# Fitting a two-helix minibinder to a peroxiredoxin family protein

The surface this binder covers is largely helical, with exposed nonpolar side chains among polar ones and a border of loops carrying acidic residues. It belongs to a peroxiredoxin family protein from Phycisphaerales, and the sequence shown may be just one domain. An 84-residue minibinder meets it with two helices. All structures and binding effects here are computed, and none is measured.

Target sequence: MTDEDHMTIVVFSGDMDKVLAALFLATGAASMGCEVSMYYTFWGLSALRKKAVYRNKNLWHRMLAWMLPCGVGKLKTSKMHFGGIGPKLFNHLMKKQNVPDLKQMLELAVELDVKMTACSTAMNIMGIGSDELIDGLQIGGVASYMQRASQSRVNLFI

Starting binder: SLQAELDWTNFMIALNRENRRAAREELAEVSRKVRRAGGSQSPQAQRDRARQARLKHAAEKHSQAIQRNLAERRRLRRAIKAAQ

In silico complex, binder last:
Amino acid sequence: MTDEDHMTIVVFSGDMDKVLAALFLATGAASMGCEVSMYYTFWGLSALRKKAVYRNKNLWHRMLAWMLPCGVGKLKTSKMHFGGIGPKLFNHLMKKQNVPDLKQMLELAVELDVKMTACSTAMNIMGIGSDELIDGLQIGGVASYMQRASQSRVNLFI
Amino acid sequence: SLQAELDWTNFMIALNRENRRAAREELAEVSRKVRRAGGSQSPQAQRDRARQARLKHAAEKHSQAIQRNLAERRRLRRAIKAAQ
């Protein structure tokens, strides 16, 4: 049975503007009374990292730990062309407006009872341990996501 | 910069006020549905009561966030004035 009041958002991208868009959608939907579940996978896991951990990792995972952004404040804006405006103008406007503190958006989403799940499979592939992530997350696999998504009226992938 | 933090705080105030307004508007509509259903145990009536509870919660959390943002704005305005 489809749950009209439930929404899922997969956060695949680790780009600042896309994570911000996901959080705007999640908080907006929660404000309209929707139950929102966010599922962070692969590059999206960068938004949930509180620290880089190198211990007990092979060379590939150590390189990823060094290269990946750690936390929402380190995310980059996606490269996107806006016709005659162009990506350079967009990035300048974002800097001038002092691009939002995504930490506040994350905290607001948690206060609105947005459920946040980190993908266990992607964590294993990328060598990210649960001790590297912010508190309050659920850890789950694709099967648990798909069970929720199959019952949800709205499913977005960002 | 202190001005950048102030601009972001003003943005958060506006965002929370708009989301609270939207939550309250939807709450009024859902509350009418809950009243019409009375004490019905139908699946739709149960969903409407659950949604009503979520909307009340959302409006309250936005109100709390607005109060935090207004306090932070006062702090930032004092800090900016002190730095002049």
């Amino acid at each position: 049975m489809t749950d009209e009041d439930h929404m899922t958002i997969v956060v695949f991208s680790g780009d600042m503007d896309k994570v911000l868009a996901a959080l705007f959608l999640a908080t907006g939907a929660a404000s309209m009374g929707c139950e929102v579940s966010m599922y962070y996978t692969f590059w999206g896991l960068s938004a949930l990292r509180k620290k880089a951990v190198y211990r007990n990792k092979n060379l590939w995972h150590r390189m990823l730990a060094w290269m990946l952004p750690c936390g929402v404040g380190k995310l980059k804006t996606s490269k996107m062309h806006f016709g005659g405006i162009g990506p350079k103008l967009f990035n300048h406007l974002m800097k001038k407006q002092n691009v939002p503190d995504l930490k506040q958006m994350l905290e607001l989403a948690v206060e609105l009872d947005v459920k946040m799940t980190a993908c266990s499979t992607a964590m294993n592939i990328m060598g990210i341990g649960s001790d590297e992530l912010i508190d309050g997350l659920q850890i789950g696999g694709v099967a648990s996501y798909m069970q929720r998504a199959s019952q949800s009226r709205v499913n977005l992938f960002i | 910069s202190l001005q950048a933090e102030l601009d972001w705080t003003n943005f958060m105030i506006a965002l929370n006020r708009e989301n609270r307004r939207a939550a309250r508007e939807e709450l009024a509509e859902v509350s009418r549905k809950v009243r019409r259903a009375g004490g019905s145990q139908s699946p739709q009536a149960q969903r409407d009561r659950a949604r009503q509870a979520r909307l009340k919660h959302a409006a309250e959390k936005h109100s709390q966030a607005i109060q935090r943002n207004l306090a932070e704005r006062r702090r930032l305005r004092r800090a900016i004035k002190a730095a002049q």

Each mutant is made from the baseline, the best design so far, and compared with it. Mutations are always in the binder.

## Around target D5 and the nearby helix

What is the predicted effect of R51N, in helix 2, on binding?

Result: Strongly negative. R51 hydrogen-bonds to the backbone of target M32 and rests against G33. The mutant yields no reliable pose, so its contacts are unknown, but asparagine plausibly lacks the reach or charge this site needs.

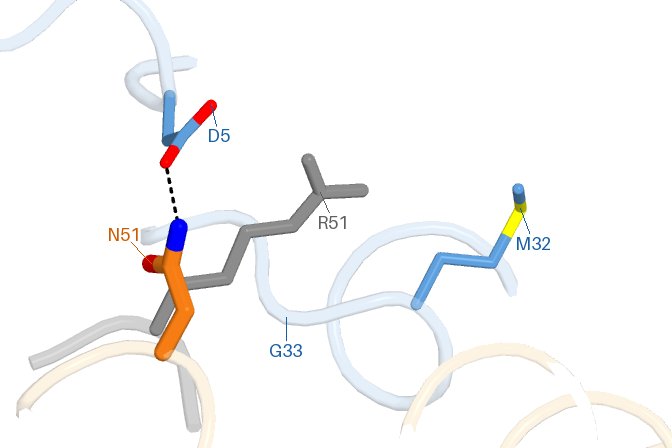
R51N beside target D5, M32 and G33, with the old side chain gray, the new one orange and target residues blue. The close-ups each come from a single predicted structure, whose polar contacts are dashed; the text follows the consensus of the predictions, so the two can differ.

Is the R47H mutant, also in helix 2, predicted to bind more tightly than the baseline?

Result: No, predicted binding is essentially unchanged. Arginine only grazes target D5, whereas histidine hydrogen-bonds to it. Meanwhile binder F11 loses contact with target F24, so a gain and a loss may cancel.

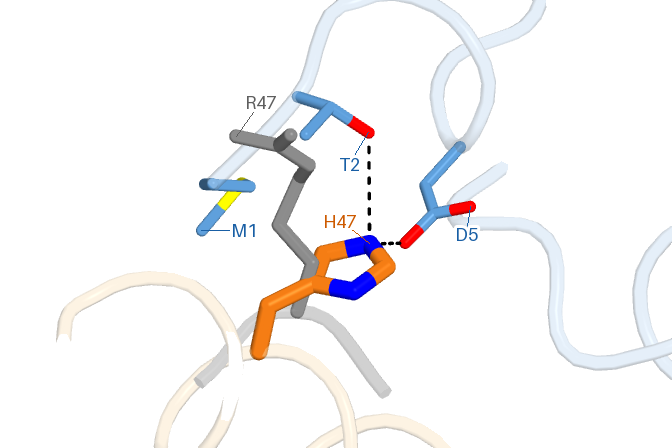
R47H near target M1, T2 and D5.

Is pairing L15Y in helix 1 with H62N in helix 2 a predicted improvement or a regression?

Result: An improvement, and both mutations enter the baseline. Leucine lies against target M105; tyrosine instead packs on F24 and hydrogen-bonds to T27 and the backbone of F24 and G28. Its ring and hydroxyl seem suited to a helix offering both nonpolar surface and polar partners. N62 keeps histidine's hydrogen bond to target S31 but gives up packing on L108 and L112.

Elsewhere, binder R51 gains a salt bridge to target D5, binder A58 meets target S31, and binder N69 hydrogen-bonds to target Q104. Neither mutation can be credited alone.

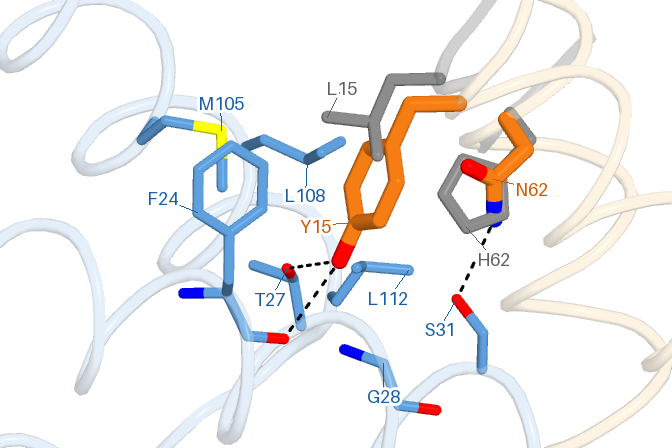
L15Y and H62N among target F24, T27, G28, S31, M105, L108 and L112.

What do F11Y, in helix 1, and R51F do to predicted affinity?

Result: They lower it sharply. Y11 retains the packing on target F24. F51 touches G33 but can form neither the D5 salt bridge nor the M32 backbone bond, and binder M12 and N69 lose target Q104. Given R51N, losing arginine is the likelier cause, though the pair is not separated.

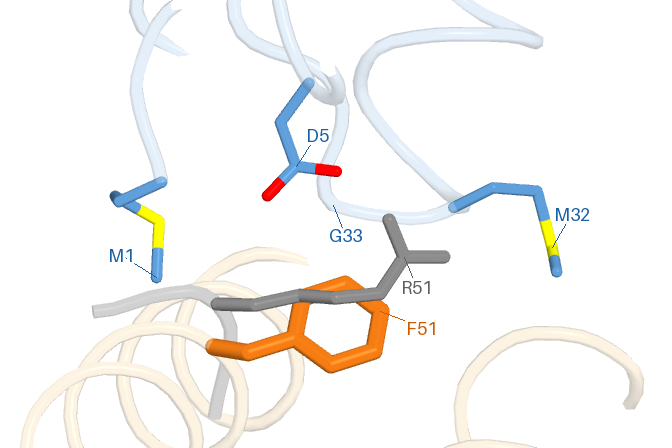
R51F beside target M1, D5, M32 and G33.

Is predicted binding better after E5D, near the start of helix 1?

Result: Not better; about the same. The binder's glutamate has no lasting target contact, and aspartate merely brushes target N98. Shortening an acid at the periphery appears to matter little.

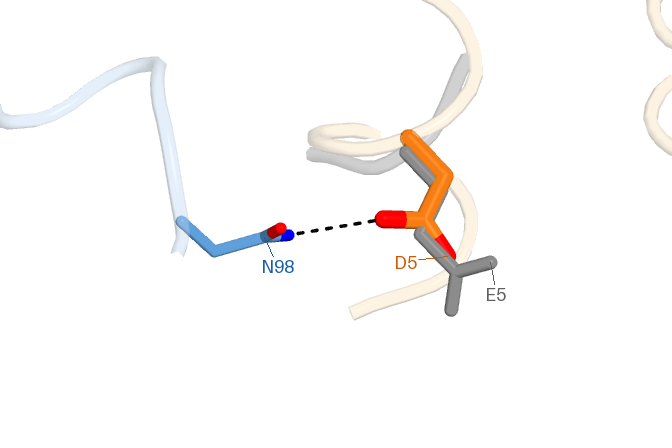
Binder mutation E5D near target N98.

What is the predicted effect of R51Q with H57S, both in helix 2?

Result: Strongly negative. Glutamine preserves the bond to the target's M32 backbone but loses the D5 salt bridge. Serine drops histidine's hydrogen bonds to target D113 and the E111 backbone. Binder N69 also loses target Q104, and new packing, including binder Y15 on target M105, does not compensate. Either mutation may contribute, although every replacement of R51 so far removes a positive charge beside an acid.

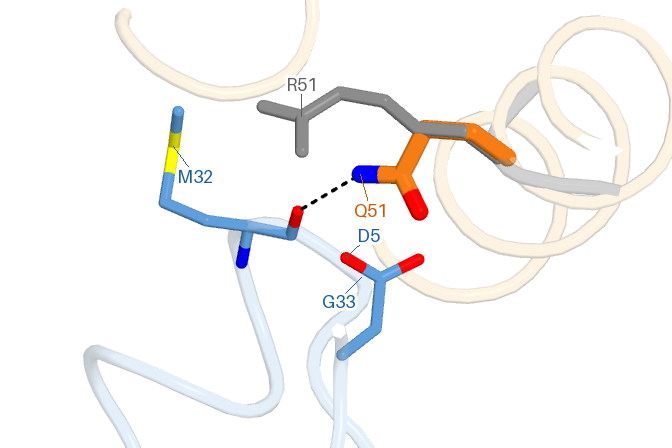
R51Q near target D5, M32 and G33, with the old binder laid onto the new pose.

## From target M32 to E35, and the P100 patch

Is the R54W mutant, in helix 2, predicted to bind more tightly?

Result: No; predicted binding is far weaker. R54 forms salt bridges with target D5 and E35 and hydrogen-bonds to the G33 backbone. No dependable pose emerges with tryptophan, probably because a bulky neutral ring cannot stand in for a charge between two acids.

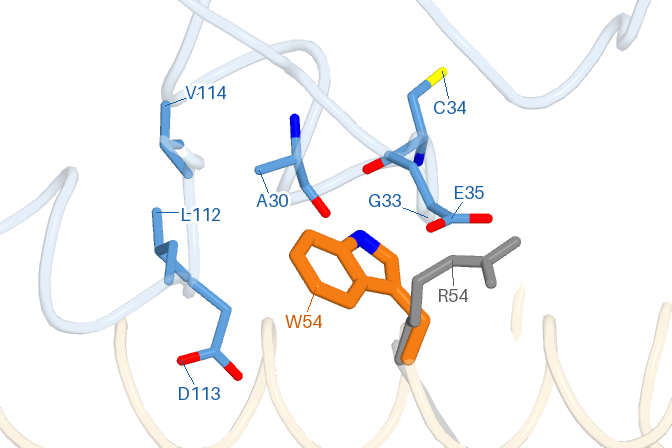
R54W near target G33, E35, L112 and D113, with the mutant laid onto the earlier design's pose.

Is E26K, in helix 1, a predicted improvement or a regression?

Result: An improvement, and K26 joins the baseline. Glutamate scarcely reaches target M32 in the preceding design, while lysine packs against it. Binder R51 also adds packing on target D5 and G33. Lysine's long hydrocarbon stem may suit methionine, and its charge may suit the acidic surroundings, though it forms no salt bridge.

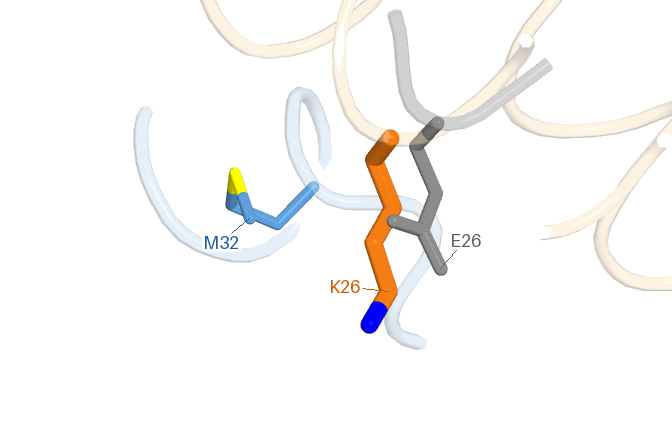
E26K beside target M32.

What do W8M and F11I, both in helix 1, do to predicted affinity?

Result: They lower it greatly. W8 spans target P100, D101 and M105 and hydrogen-bonds to Q104; methionine keeps only P100 and D101. I11 trades target F24 for N98 and P100. Binder Y15 gains packing but loses its bond to the target's G28 backbone, and the binder's R54 and N69 lose their polar links to target E35 and Q104. The two rings may help seat the binder, but their shares are unresolved.

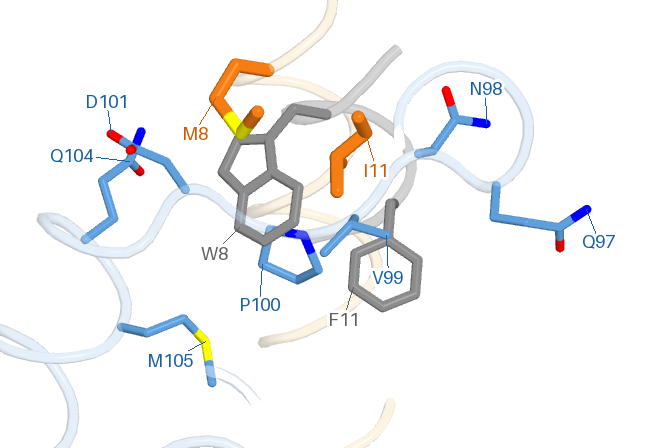
W8M and F11I near target N98, P100, D101, Q104 and M105.

Is predicted binding better after R54Y?

Result: No, it is far worse. Tyrosine hydrogen-bonds to the backbone of target A30 and L112 and packs on G33 and L112, but both salt bridges vanish. The pose shifts, and binder W8 and M12 lose target Q104. As with tryptophan, a ring seems a poor exchange for arginine's charge.

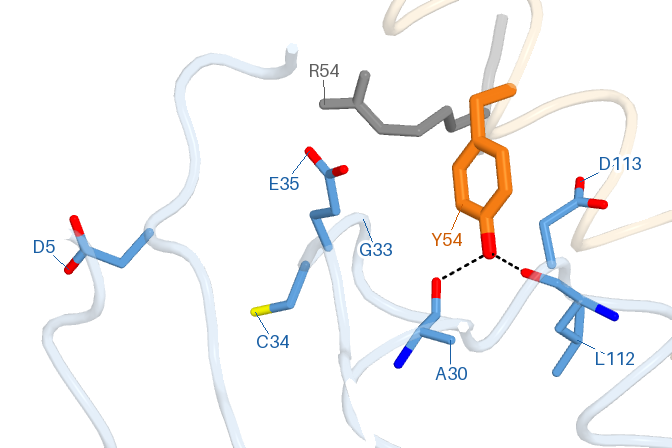
R54Y among target D5, A30, G33, E35 and L112.

## Along target Q104 and L108

What is the predicted effect of N62Q with A65M, both in helix 2?

Result: Negative. Glutamine keeps the hydrogen bond to target S31, and methionine packs on target L108, which alanine hardly reaches. The contacts do not explain the decline.

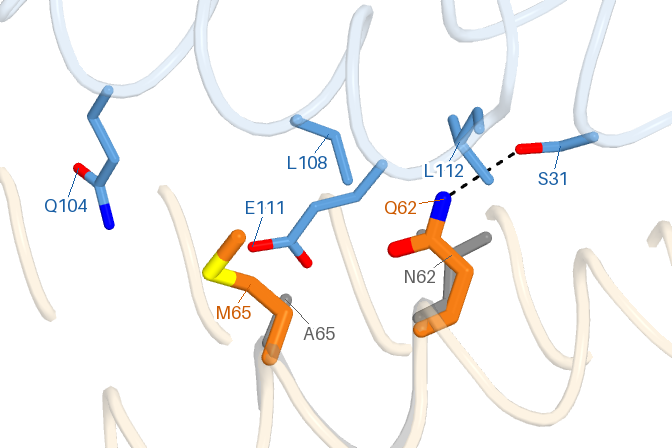
N62Q and A65M near target S31, Q104, L108 and L112.

Is the mutant carrying A65G and N69D, in helix 2, predicted to bind more tightly?

Result: No, predicted binding stays about level. Glycine gives up a marginal contact with target L108, aspartate keeps the hydrogen bond to Q104, and binder W8 picks up target F24. With the polar link preserved, little of importance seems to change.

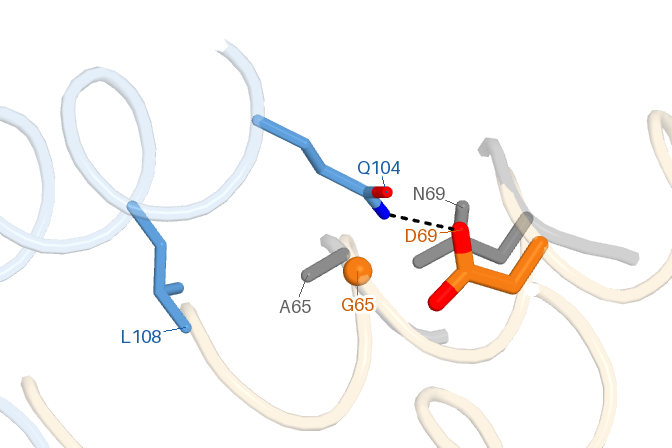
N69D and A65G beside target Q104 and L108.

Is N16W in helix 1 with R47A a predicted improvement or a regression?

Result: A large regression. N16 skims target L108, while tryptophan packs on T27, M105 and L108. A47 retains only a faint contact with D5 at the target's N-terminus. Binder W8 exchanges target P100 and Q104 for L20 and a hydrogen bond to D101, and binder M12 trades target Q104 for F24. The new ring may displace its neighbours, but R47A could also contribute.

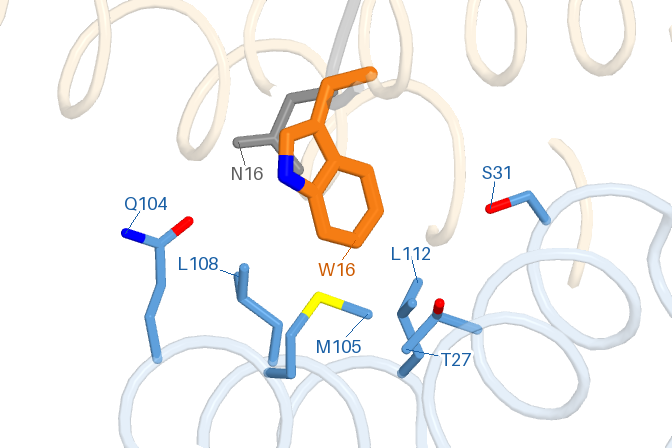
N16W among target T27, S31, M105 and L108.

## The F24 face and the rim

What do Y15F in helix 1 and K61R in helix 2 do to predicted affinity?

Result: They lower it sharply, and no trustworthy pose is found. In the baseline, Y15 hydrogen-bonds to the target helix and K61 rests on target E111. Phenylalanine lacks the hydroxyl, a plausible cause, but K61R cannot be ruled out.

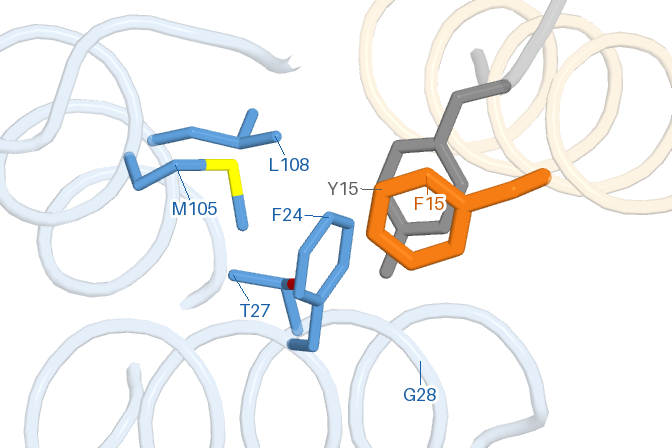
Y15F near target F24, T27, G28 and M105.

Is predicted binding better after H57R?

Result: No, it is worse. Arginine keeps the bond to the target's E111 backbone and turns the D113 hydrogen bond into a salt bridge, while binder W8 gains target F24. These contacts do not account for the loss, and an added salt bridge is no guarantee of a gain.

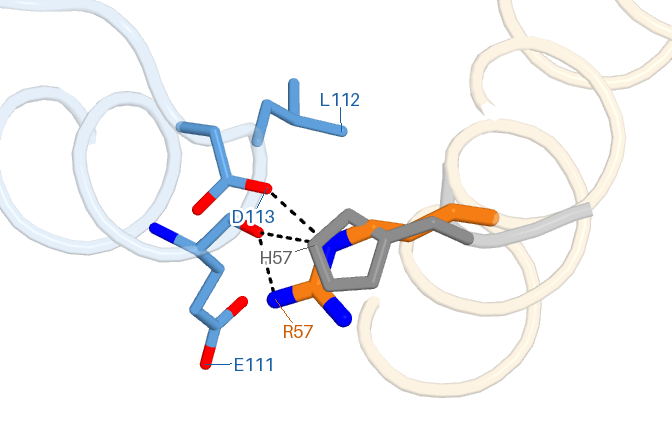
H57R beside target E111, L112 and D113.

What is the predicted effect of A4E with A22S, both in helix 1?

Result: Negative. Position 4 moves from grazing target Q97 to grazing K95 and N98, and position 22 from M32 to S31. Binder K26 loses its packing on target M32, which may explain the decline, though neither mutation is isolated.

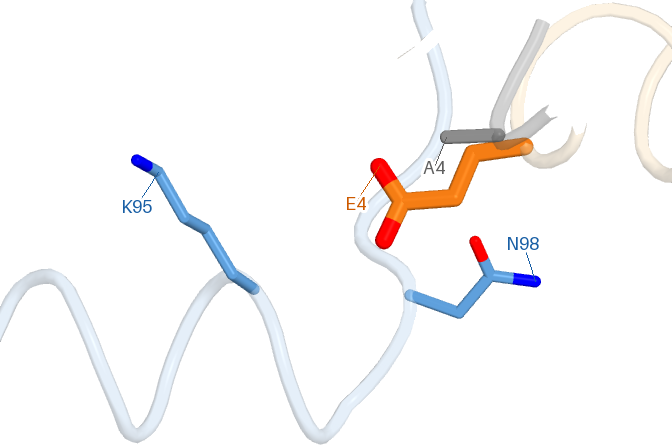
A4E near target K95 and N98.

Is the mutant with N62Q alone predicted to bind more tightly?

Result: No, predicted binding is essentially unchanged. Either amide hydrogen-bonds to target S31, and binder W8 adds contact with target F24. This points to A65M, at least alongside Q62, as the liability in the earlier pair; methionine may be too bulky there.

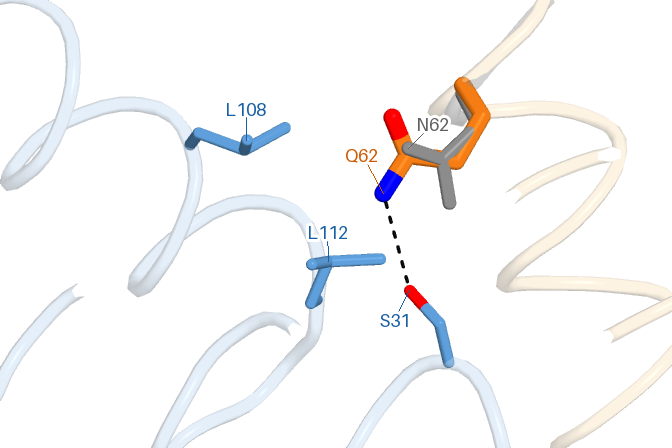
N62Q near target S31, L108 and L112.

Is Y15W with R47E a predicted improvement or a regression?

Result: A regression. Tryptophan packs on target F24, G28 and M105 and still bonds to T27, but loses tyrosine's two backbone hydrogen bonds. E47 places a negative charge near target D5, and binder R51 loses its packing on target G33. Lost bonds and repulsion could each contribute.

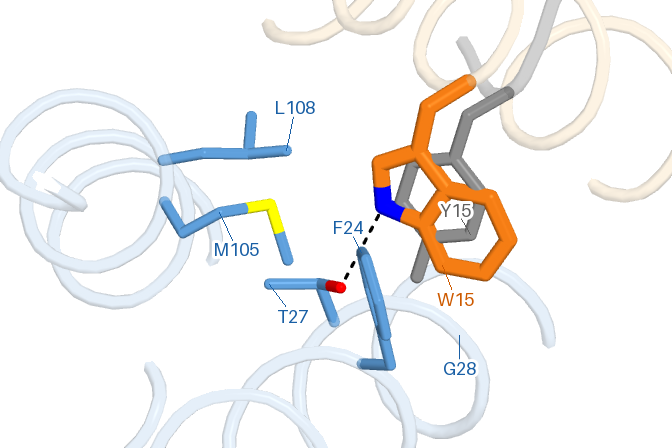
Y15W among target F24, T27, G28 and M105.

## What this target wants

The best design overall carries L15Y, E26K and H62N. It is predicted to bind far better than the starting binder, with a confidently modelled interface.

Final binder: SLQAELDWTNFMIAYNRENRRAAREKLAEVSRKVRRAGGSQSPQAQRDRARQARLKHAAEKNSQAIQRNLAERRRLRRAIKAAQ

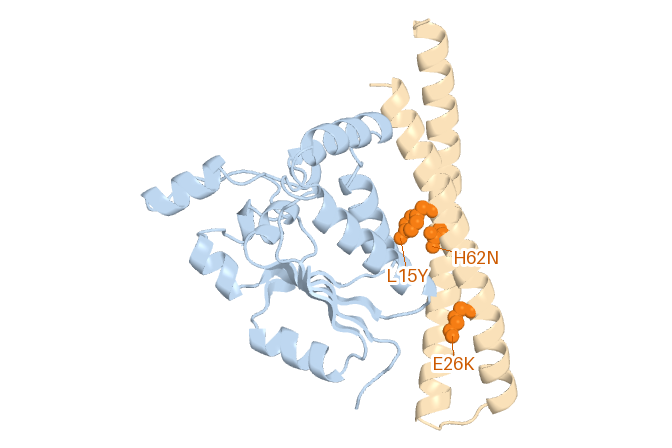
The whole final complex, with the target pale blue, the binder pale orange and side chains that differ from the start as orange spheres.

The predictions favor arginines at binder positions 51 and 54, where they meet target D5 and E35 and the backbone of M32 and G33. Every mutant replacing either fares far worse.

On the binder's first helix, they favor W8 and M12 against the target's P100 to M105 stretch, F11 against F24, and lysine at 26 against M32. Tyrosine at 15 appears to supply both packing and hydrogen bonds to the target's F24 to G28 turn, though it is only tested alongside other mutations.

On the second helix, they favor histidine at 57 beside target E111 and D113, either amide at 62 for target S31, a small residue at 65, and a hydrogen-bonding partner at 69 for target Q104. Binder positions 5 and 47 tolerate aspartate and histidine, respectively.

Above all, the predictions argue against neutral replacements for the two central arginines, and also against arginine at 57. More tentatively, they discourage bulk at 16 or 65, smaller side chains at 8 and 11, and an acid facing target D5.